User: The target is a response regulator from Burkholderiales, possibly just one domain of it. Where does this nanobody sit on it?

Target sequence: MYDSINFDVFDNKQMTLPRILVVEDNPDSLFLAAEILRTLGYDVDTAESGELALKQLSANPRDILFTDVSLPGMSGIDLARAAHAQYPTLRIIFATGYGDTLTRSLDFAAATIRKPYDLDQLQAALAG

Starting nanobody: QVQLQESGGGLVQAGGSLRLSCAASGSLSSNANMGWYRQAPGKQRELVAHSFSRGSIYYADSVKGRFTISRDNAKNTVYLQMNSLKPEDTAVYYCNAFEVIGIGSLPQYWGQGTQVTVSS

Predicted structure:
């Protein structure tokens, strides 16, 4: 029996996959995350900073924000708060390091994946 | 039924080389995503290298320039050439394959693992 995500790929209401913005300051990590998601069939855009991510969100609507918590400058937490305030329906997924506790203080729902994550953890987070 | 079988592990001196092979049997697509993970004692499993169906290849920073992934589609086999081995490369190496059927449908297959031990 397929889970509901498999049937959502063939949903007649929308023939397109969810659009994801991936935010990660390390270029190799950003490439890996984006390539995995594109291989899974998602429409993926990338940003190397929270500030760039906010600019891209205002220019191109997204369905999912997938961001590291630890970003130079604007943190992933600050990014998520700003993005949620502007786009309340945006789904937010954090990639967190060991010992990151700031995601627990959020006043909105968000998924969390502990780094380093595998494909099963990513798949589960995307399923919502 | 897909099965993955790793081979080529063993004991090697630091600076040496090993070549791992992973043969897929059964109904695995010749265009499947295949790669290598490793797990050292007391550590989480980590991605080492992966060959994606889109044509791209990923290497972990710790192995770039030393390891090379390659694939023989006719044999449904993926290889990992490991050069300039370091004691830090000591781990069980696992072959991984996954297929994409649709969003949220990601059949994944794992080998049993092969031990690589690099002595100083």
């Amino acid at each position: 029996m397929y889970d509901s995500i498999n049937f959502d790929v063939f949903d007649n209401k929308q023939m397109t996959l969810p659009r994801i913005l991936v935010v990660e300051d390390n270029p190799d990590s950003l490439f890996l995350a984006a390539e995995i998601l594109r291989t899974l069939g998602y429409d993926v855009d990338t940003a190397e900073s929270g500030e760039l991510a906010l600019k891209q969100l205002s220019a191109n609507p997204r369905d999912i924000l997938f961001t590291d918590v630890s970003l130079p400058g604007m943190s992933g937490i600050d990014l998520a708060r700003a993005a949620h305030a502007q786009y309340p329906t945006l789904r937010i997924i954090f990639a967190t390091g060991y010992g990151d506790t700031l995601t627990r203080s959020l006043d909105f729902a968000a998924a969390t994946i502990r780094k380093p994550y595998d494909l099963d953890q990513l798949q589960a987070a995307l399923a919502g | 039924q897909v099965q993955l079988q790793e081979s080529g592990g063993g004991l090697v001196q630091a600076g040496g080389s090993l070549r791992l092979s992973c043969a897929a049997s059964g109904s695995l697509s010749s265009n499947a995503n295949m790669g290598w993970y490793r797990q050292a004692p007391g550590k989480q499993r980590e991605l080492v290298a992966h060959s994606f169906s889109r044509g791209s290849i990923y290497y972990a920073d710790s192995v770039k320039g030393r390891f090379t992934i390659s694939r023989d589609n006719a044999k449904n086999t993926v290889y990992l050439q490991m050069n300039s081995l370091k004691p830090e490369d000591t781990a069980v190496y696992y072959c991984n394959a996954f297929e994409v059927i649709g969003i949220g449908s990601l059949p994944q297959y794992w080998g049993q693992g092969t031990q690589v031990t690099v002595s100083s």

Reply: On a mostly helical surface, where exposed hydrophobic side chains lie beside charged ones. All structures and outcomes here are computed, not measured. Numbering runs sequentially along each chain, without an antibody scheme.

In the binder's CDR2, F52 rests against target L32, E35, I36 and T39, while R54 forms a salt bridge and S56 a hydrogen bond with target E35. In CDR3, F98, V100 and L106 together cover target T39, L40, L119 and Q123. The framework also takes part, with binder K64 forming a salt bridge to target D28.

User: What does F98V+I103V do to the binder?

Reply: Predicted binding is much weaker, so the starting design remains the incumbent, the best so far. In CDR3, F98 lies against target T39 and L119, while I103 has no steady contact. The variant cannot be placed reliably. Valine may be too short to replace the ring, but this trial does not separate the substitutions.

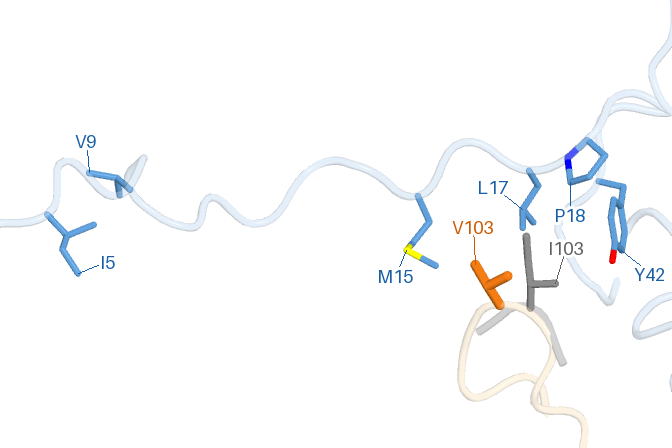
Binder I103V is shown near target M15, L17 and Y42, with the old side chain gray, the new one orange and target residues blue. The close-ups each come from a single predicted structure, whose polar contacts are dashed; the text goes by what most predictions agree on, which may be fewer bonds.

User: What about N33L+I57Y?

Reply: The pair is predicted to be very harmful. Binder N33 in CDR1 only grazes target T39, as I57 in CDR2 does target F31. No dependable binding arrangement emerges for the variant, and such faint original contacts do not explain why.

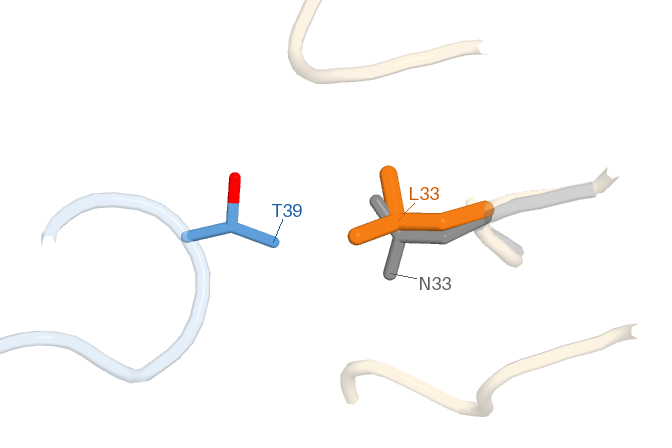
Binder N33L is shown beside target T39, with the variant laid onto the earlier design's pose.

User: And Q108Y?

Reply: It is predicted to impair binding severely. This CDR3 glutamine just brushes target L119. A rigid aromatic ring may not fit there, though the variant's placement is too uncertain to tell.

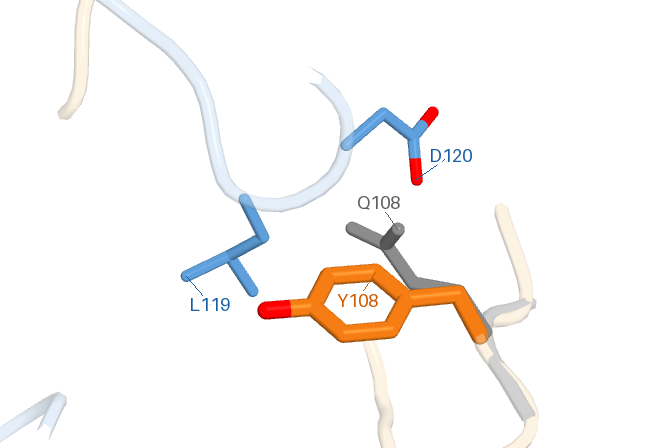
Binder Q108Y is overlaid on the earlier pose, near target L119 and D120.

User: What happens with Y58H+I103F?

Reply: By the model, this variant is far less likely to bind. In CDR2, Y58 leans on target L32, whereas binder I103 has no lasting partner. Histidine is smaller and more polar than tyrosine and may cover the leucine poorly. With two substitutions and no trustworthy structure, however, neither can be singled out.

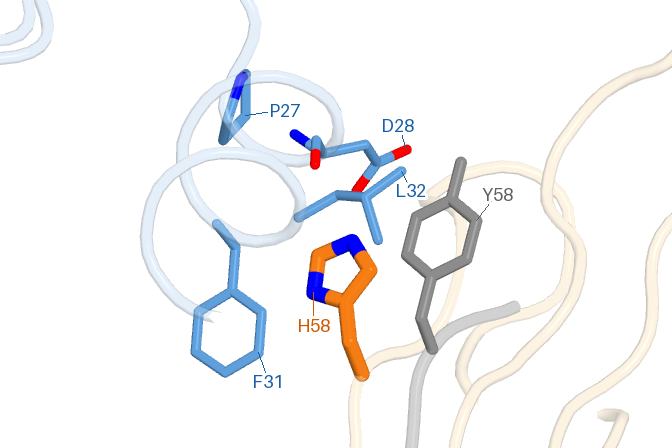
Binder Y58H appears with target P27, D28, F31 and L32.

User: How does S56L fare?

Reply: Predicted affinity is far lower. The CDR2 serine sits against target E35 and hydrogen-bonds to it. The new contacts are unresolved, but leucine has no hydroxyl to offer a carboxylate, which plausibly accounts for the loss.

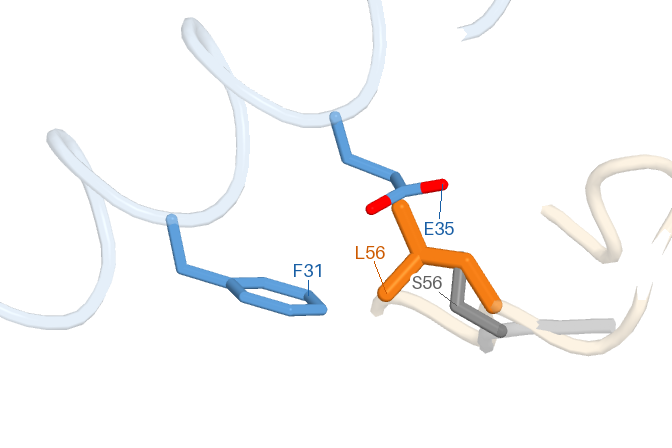
Binder S56L is overlaid on the earlier pose, near target F31 and E35.

User: What is the effect of Y58N?

Reply: It makes predicted binding much weaker. The tyrosine ring that lies on target L32 gives way to a short polar amide, and the model cannot settle where the binder sits. Since this is a lone substitution, it shows that position 58 matters in its own right, probably because the ring shields the leucine from water.

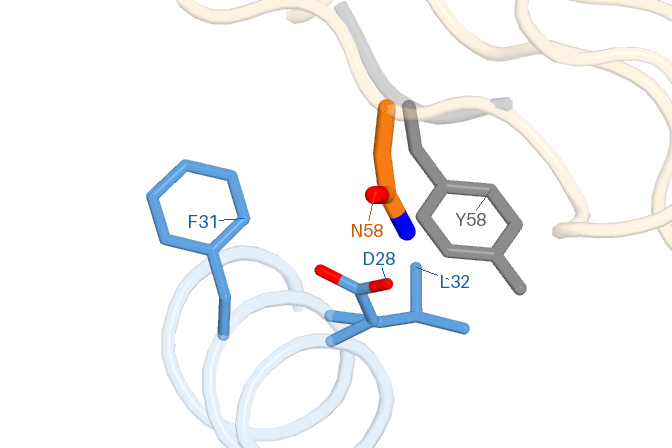
Binder Y58N is drawn beside target D28, F31 and L32.

User: And changing both positions, with S56F+Y58W?

Reply: That combination is predicted to impair binding greatly, leaving the starting design as the incumbent. Phenylalanine cannot reproduce the serine's hydrogen bond to target E35, and tryptophan is bulkier than the tyrosine on target L32. The variant's contacts are too uncertain to read. Given the S56L result, losing the serine might be enough, so this says little about tryptophan itself.

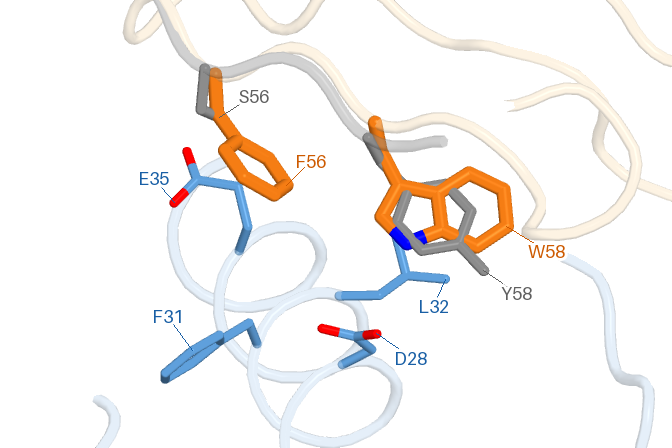
Binder S56F+Y58W is shown with target D28, F31, L32 and E35.

User: What does L106F do?

Reply: Predicted binding is stronger, and this variant becomes the incumbent. The CDR3 leucine touches target L40, L119 and Q123, and in this structure the phenylalanine rests on L40 and Q123. It gains no new partner, so the benefit may come from fit, with a broad, flat ring covering that surface better than a branched chain.

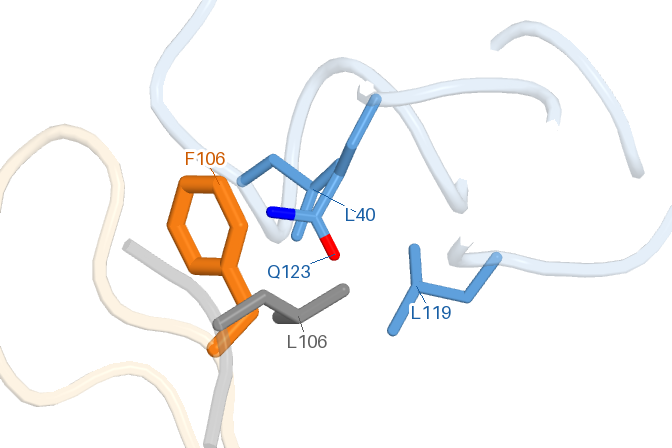
Binder L106F appears among target L40, L119 and Q123.

User: With F106 in place, what about I103P+P107R?

Reply: Predicted affinity is much higher, and both CDR3 substitutions join L106F in the incumbent. Going into this trial, binder I103 has come to lie against target L17, and proline keeps that contact. Position 107 has no steady target contact as either proline or arginine.

The new feature is a hydrogen bond between the backbones of binder G104 and target L40. Proline restricts backbone geometry, so adding one and removing another may reshape the loop to allow this bond. The trial cannot say which substitution is responsible.

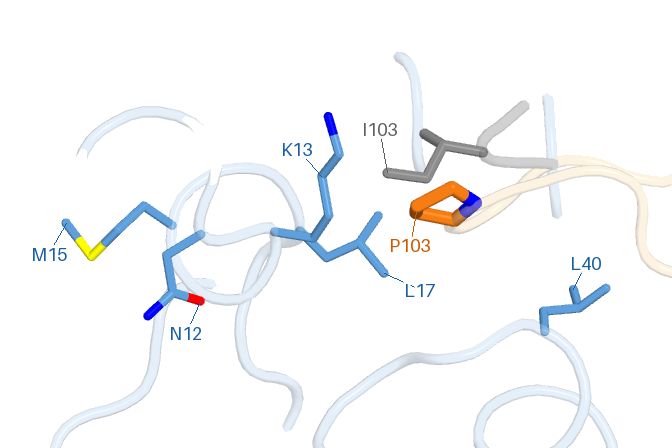
Binder I103P is shown with target N12, K13, M15, L17 and L40.

User: How does F52Y compare with that incumbent?

Reply: It is predicted to be harmful. In the incumbent, binder F52 nestles against target L32, E35 and I36. Tyrosine keeps E35 and I36 but loses L32. Its hydroxyl is costly to bury among hydrophobic side chains and may nudge the ring out of position.

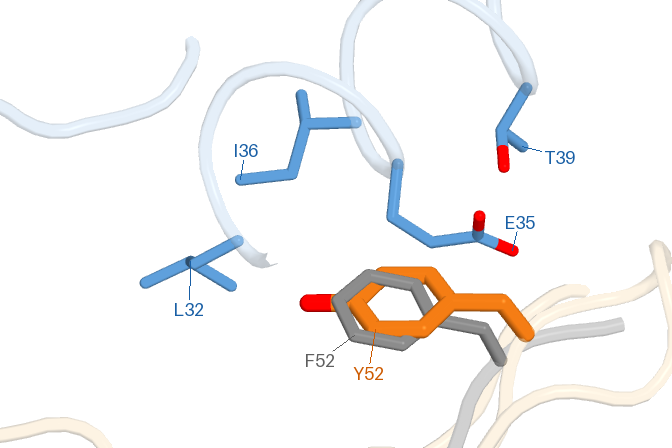
Binder F52Y is drawn with target L32, E35, I36 and T39.

User: What does S56L do in this newer background?

Reply: Again, predicted binding is far weaker. This time the contacts can be read: leucine still touches target E35, but the serine's hydrogen bond is gone. Binder R54 also no longer lies close to the positive charge of target R38, yet any relief from that repulsion seems insufficient. Both S56L trials suggest that the glutamate needs a small polar partner here.

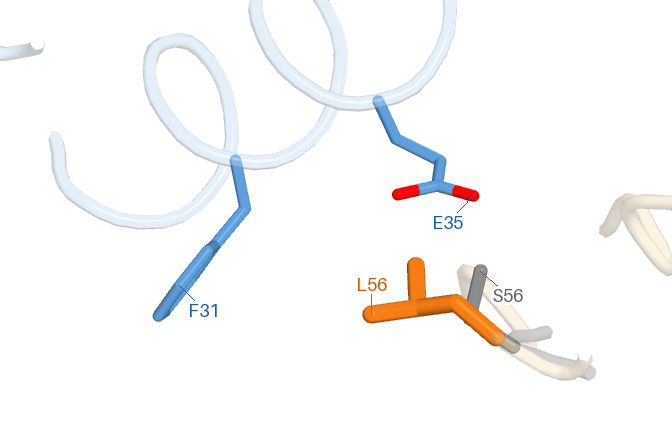
Binder S56L appears beside target F31 and E35.

User: And F52W?

Reply: The model makes it much less likely to bind. Tryptophan retains the phenylalanine's contacts with target L32 and E35, but trades I36 for T39. The larger ring system may be unable to sit in the same place. Like tyrosine, it fails to engage L32 and I36 together.

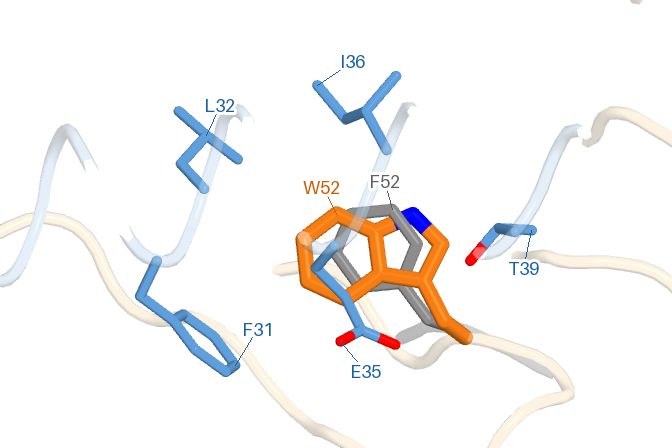
Binder F52W is shown among target F31, L32, E35, I36 and T39.

User: What comes of G102P?

Reply: It is predicted to be harmless, with binding about the same, and the incumbent is retained. The CDR3 glycine only skims target L40, and proline makes no steady contact. The loop apparently tolerates a stiffer residue at a position that contributes little directly.

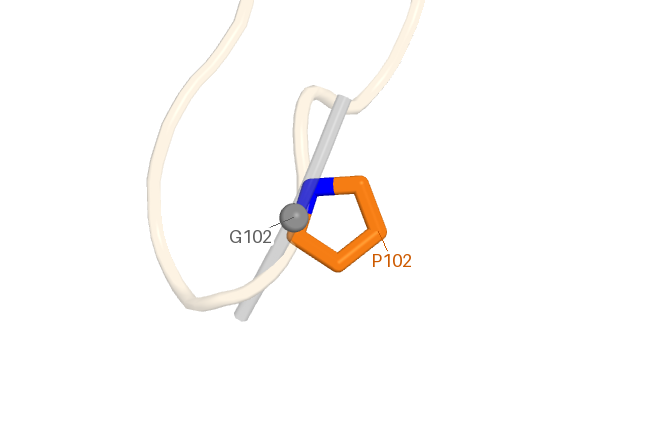
Binder G102P is shown with no target residue close enough to be drawn.

User: What about F52G?

Reply: Predicted affinity is far lower. Glycine has no side chain to replace the ring's contacts with target L32, E35 and I36. The surroundings shift too: binder H50 meets target L32 and binder Y58 meets target D28, while binder F98 leaves target T39 and binder R54 moves away from target R38. These adjustments do not appear to make up for the missing hydrophobic anchor.

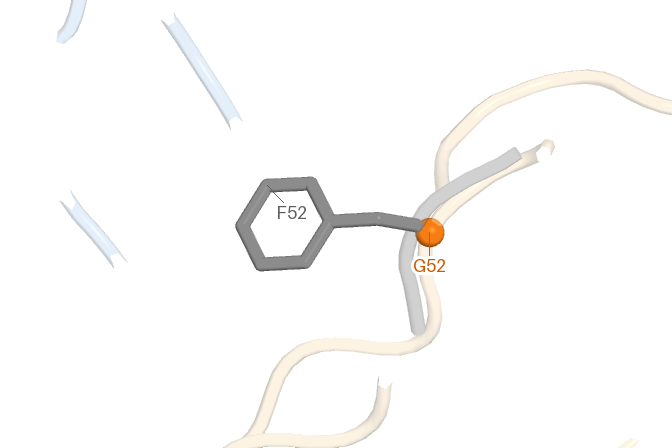
Binder F52G is shown with the old binder laid onto the new pose and no target residue near enough to be drawn.

User: How does Y58W+G104E turn out?

Reply: The pair is predicted to impair binding. Tryptophan keeps the tyrosine's contact with target L32, adds F31 and hydrogen-bonds to the backbone of target D28. At binder position 104, glutamate preserves the glycine's backbone hydrogen bond to target Q123 but loses the one to target L40. It also settles against target L17, which binder P103 no longer touches.

Glycine allows backbone shapes that other residues resist, so a disturbed CDR3 may outweigh the tryptophan's extra contacts. Neither substitution is tested alone, though.

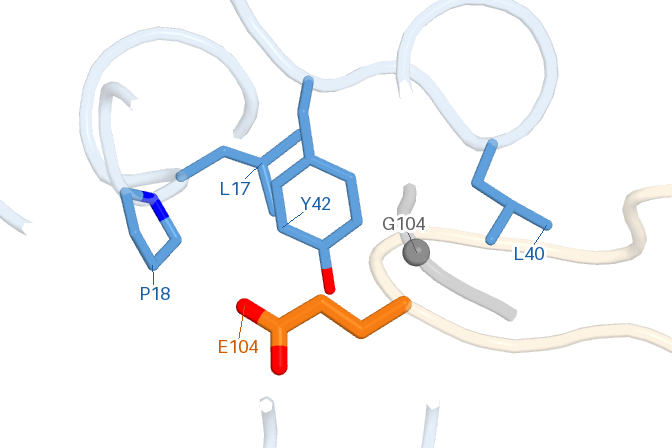
Binder G104E appears with target L17, P18, L40 and Y42.

User: And N33E+P103M?

Reply: Predicted binding is weaker than the incumbent's. Where binder N33 hardly reaches target T39, glutamate lies against it. Methionine at 103 contacts target M15 in place of the proline's L17, and binder S56 loses its close packing against target E35. Losing proline's rigidity or adding a charge at the interface could each be costly, and the trial does not distinguish them.

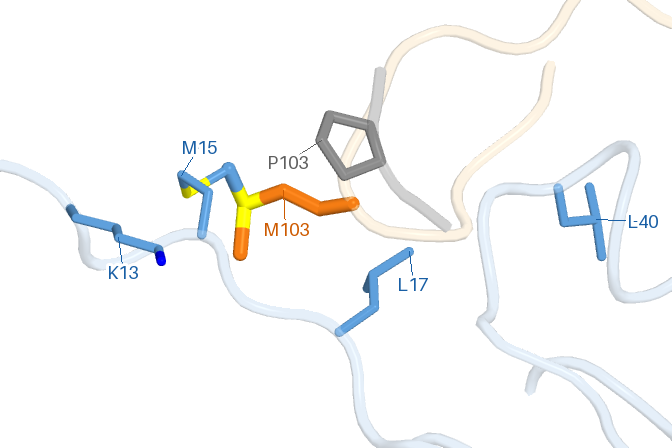
Binder P103M is drawn near target K13, M15, L17 and L40.

User: What does Q108W do?

Reply: It is predicted to be very harmful. In the incumbent, binder Q108 rests on target L119. Tryptophan keeps that contact and adds target D120, so the contacts alone do not explain the loss. Together with Q108Y, it suggests that a bulky aromatic suits this position less well than a flexible polar side chain.

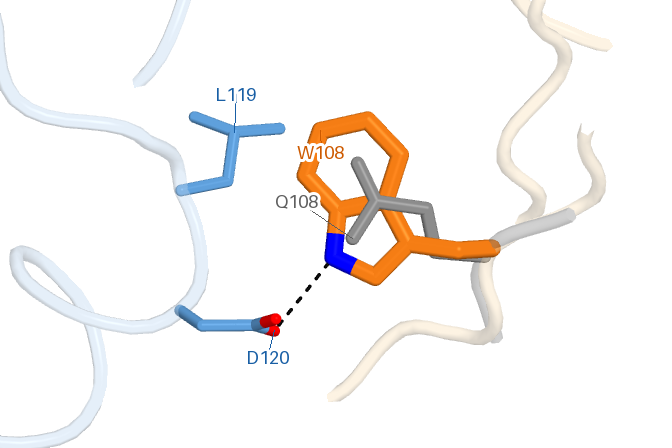
Binder Q108W is shown beside target L119 and D120.

User: Which design is best overall?

Reply: The incumbent carrying I103P+L106F+P107R, all in CDR3. Its predicted binding is much stronger than the starting design's, and its interface is modelled with confidence. In that structure, binder F106 touches target L119 as well as L40 and Q123.

Final nanobody: QVQLQESGGGLVQAGGSLRLSCAASGSLSSNANMGWYRQAPGKQRELVAHSFSRGSIYYADSVKGRFTISRDNAKNTVYLQMNSLKPEDTAVYYCNAFEVIGPGSFRQYWGQGTQVTVSS

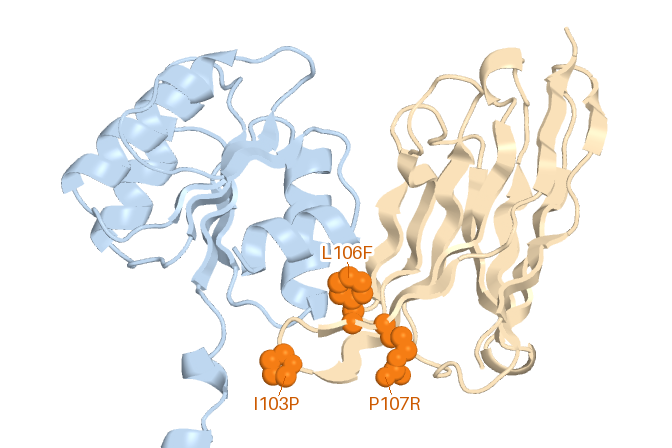
The whole final complex shows the target in pale blue and the binder in pale orange, with the I103P+L106F+P107R side chains as orange spheres.

User: So what does this target want from a binder?

Reply: The predictions favor well-fitted hydrophobic cover for two patches. Over target L32 and I36, binder position 52 prefers phenylalanine to tyrosine, tryptophan or glycine, with binder Y58 alongside on L32. Over target T39, L40 and L119 lie binder F98, V100 and position 106, where phenylalanine does better than leucine.

They also favor polar partners for target E35, namely the small hydroxyl of binder S56 beside the R54 salt bridge, although R54 itself is never varied. In CDR3, they favor P103 and R107 together, with G104 offering its backbone to target L40 and Q123.

The changes to avoid, by the model, are large hydrophobic residues at binder position 56, a short polar one at 58 and bulky aromatics at 108. Extra contacts are no guarantee of stronger predicted binding, and side-chain fit and preserved hydrogen bonds appear to matter more.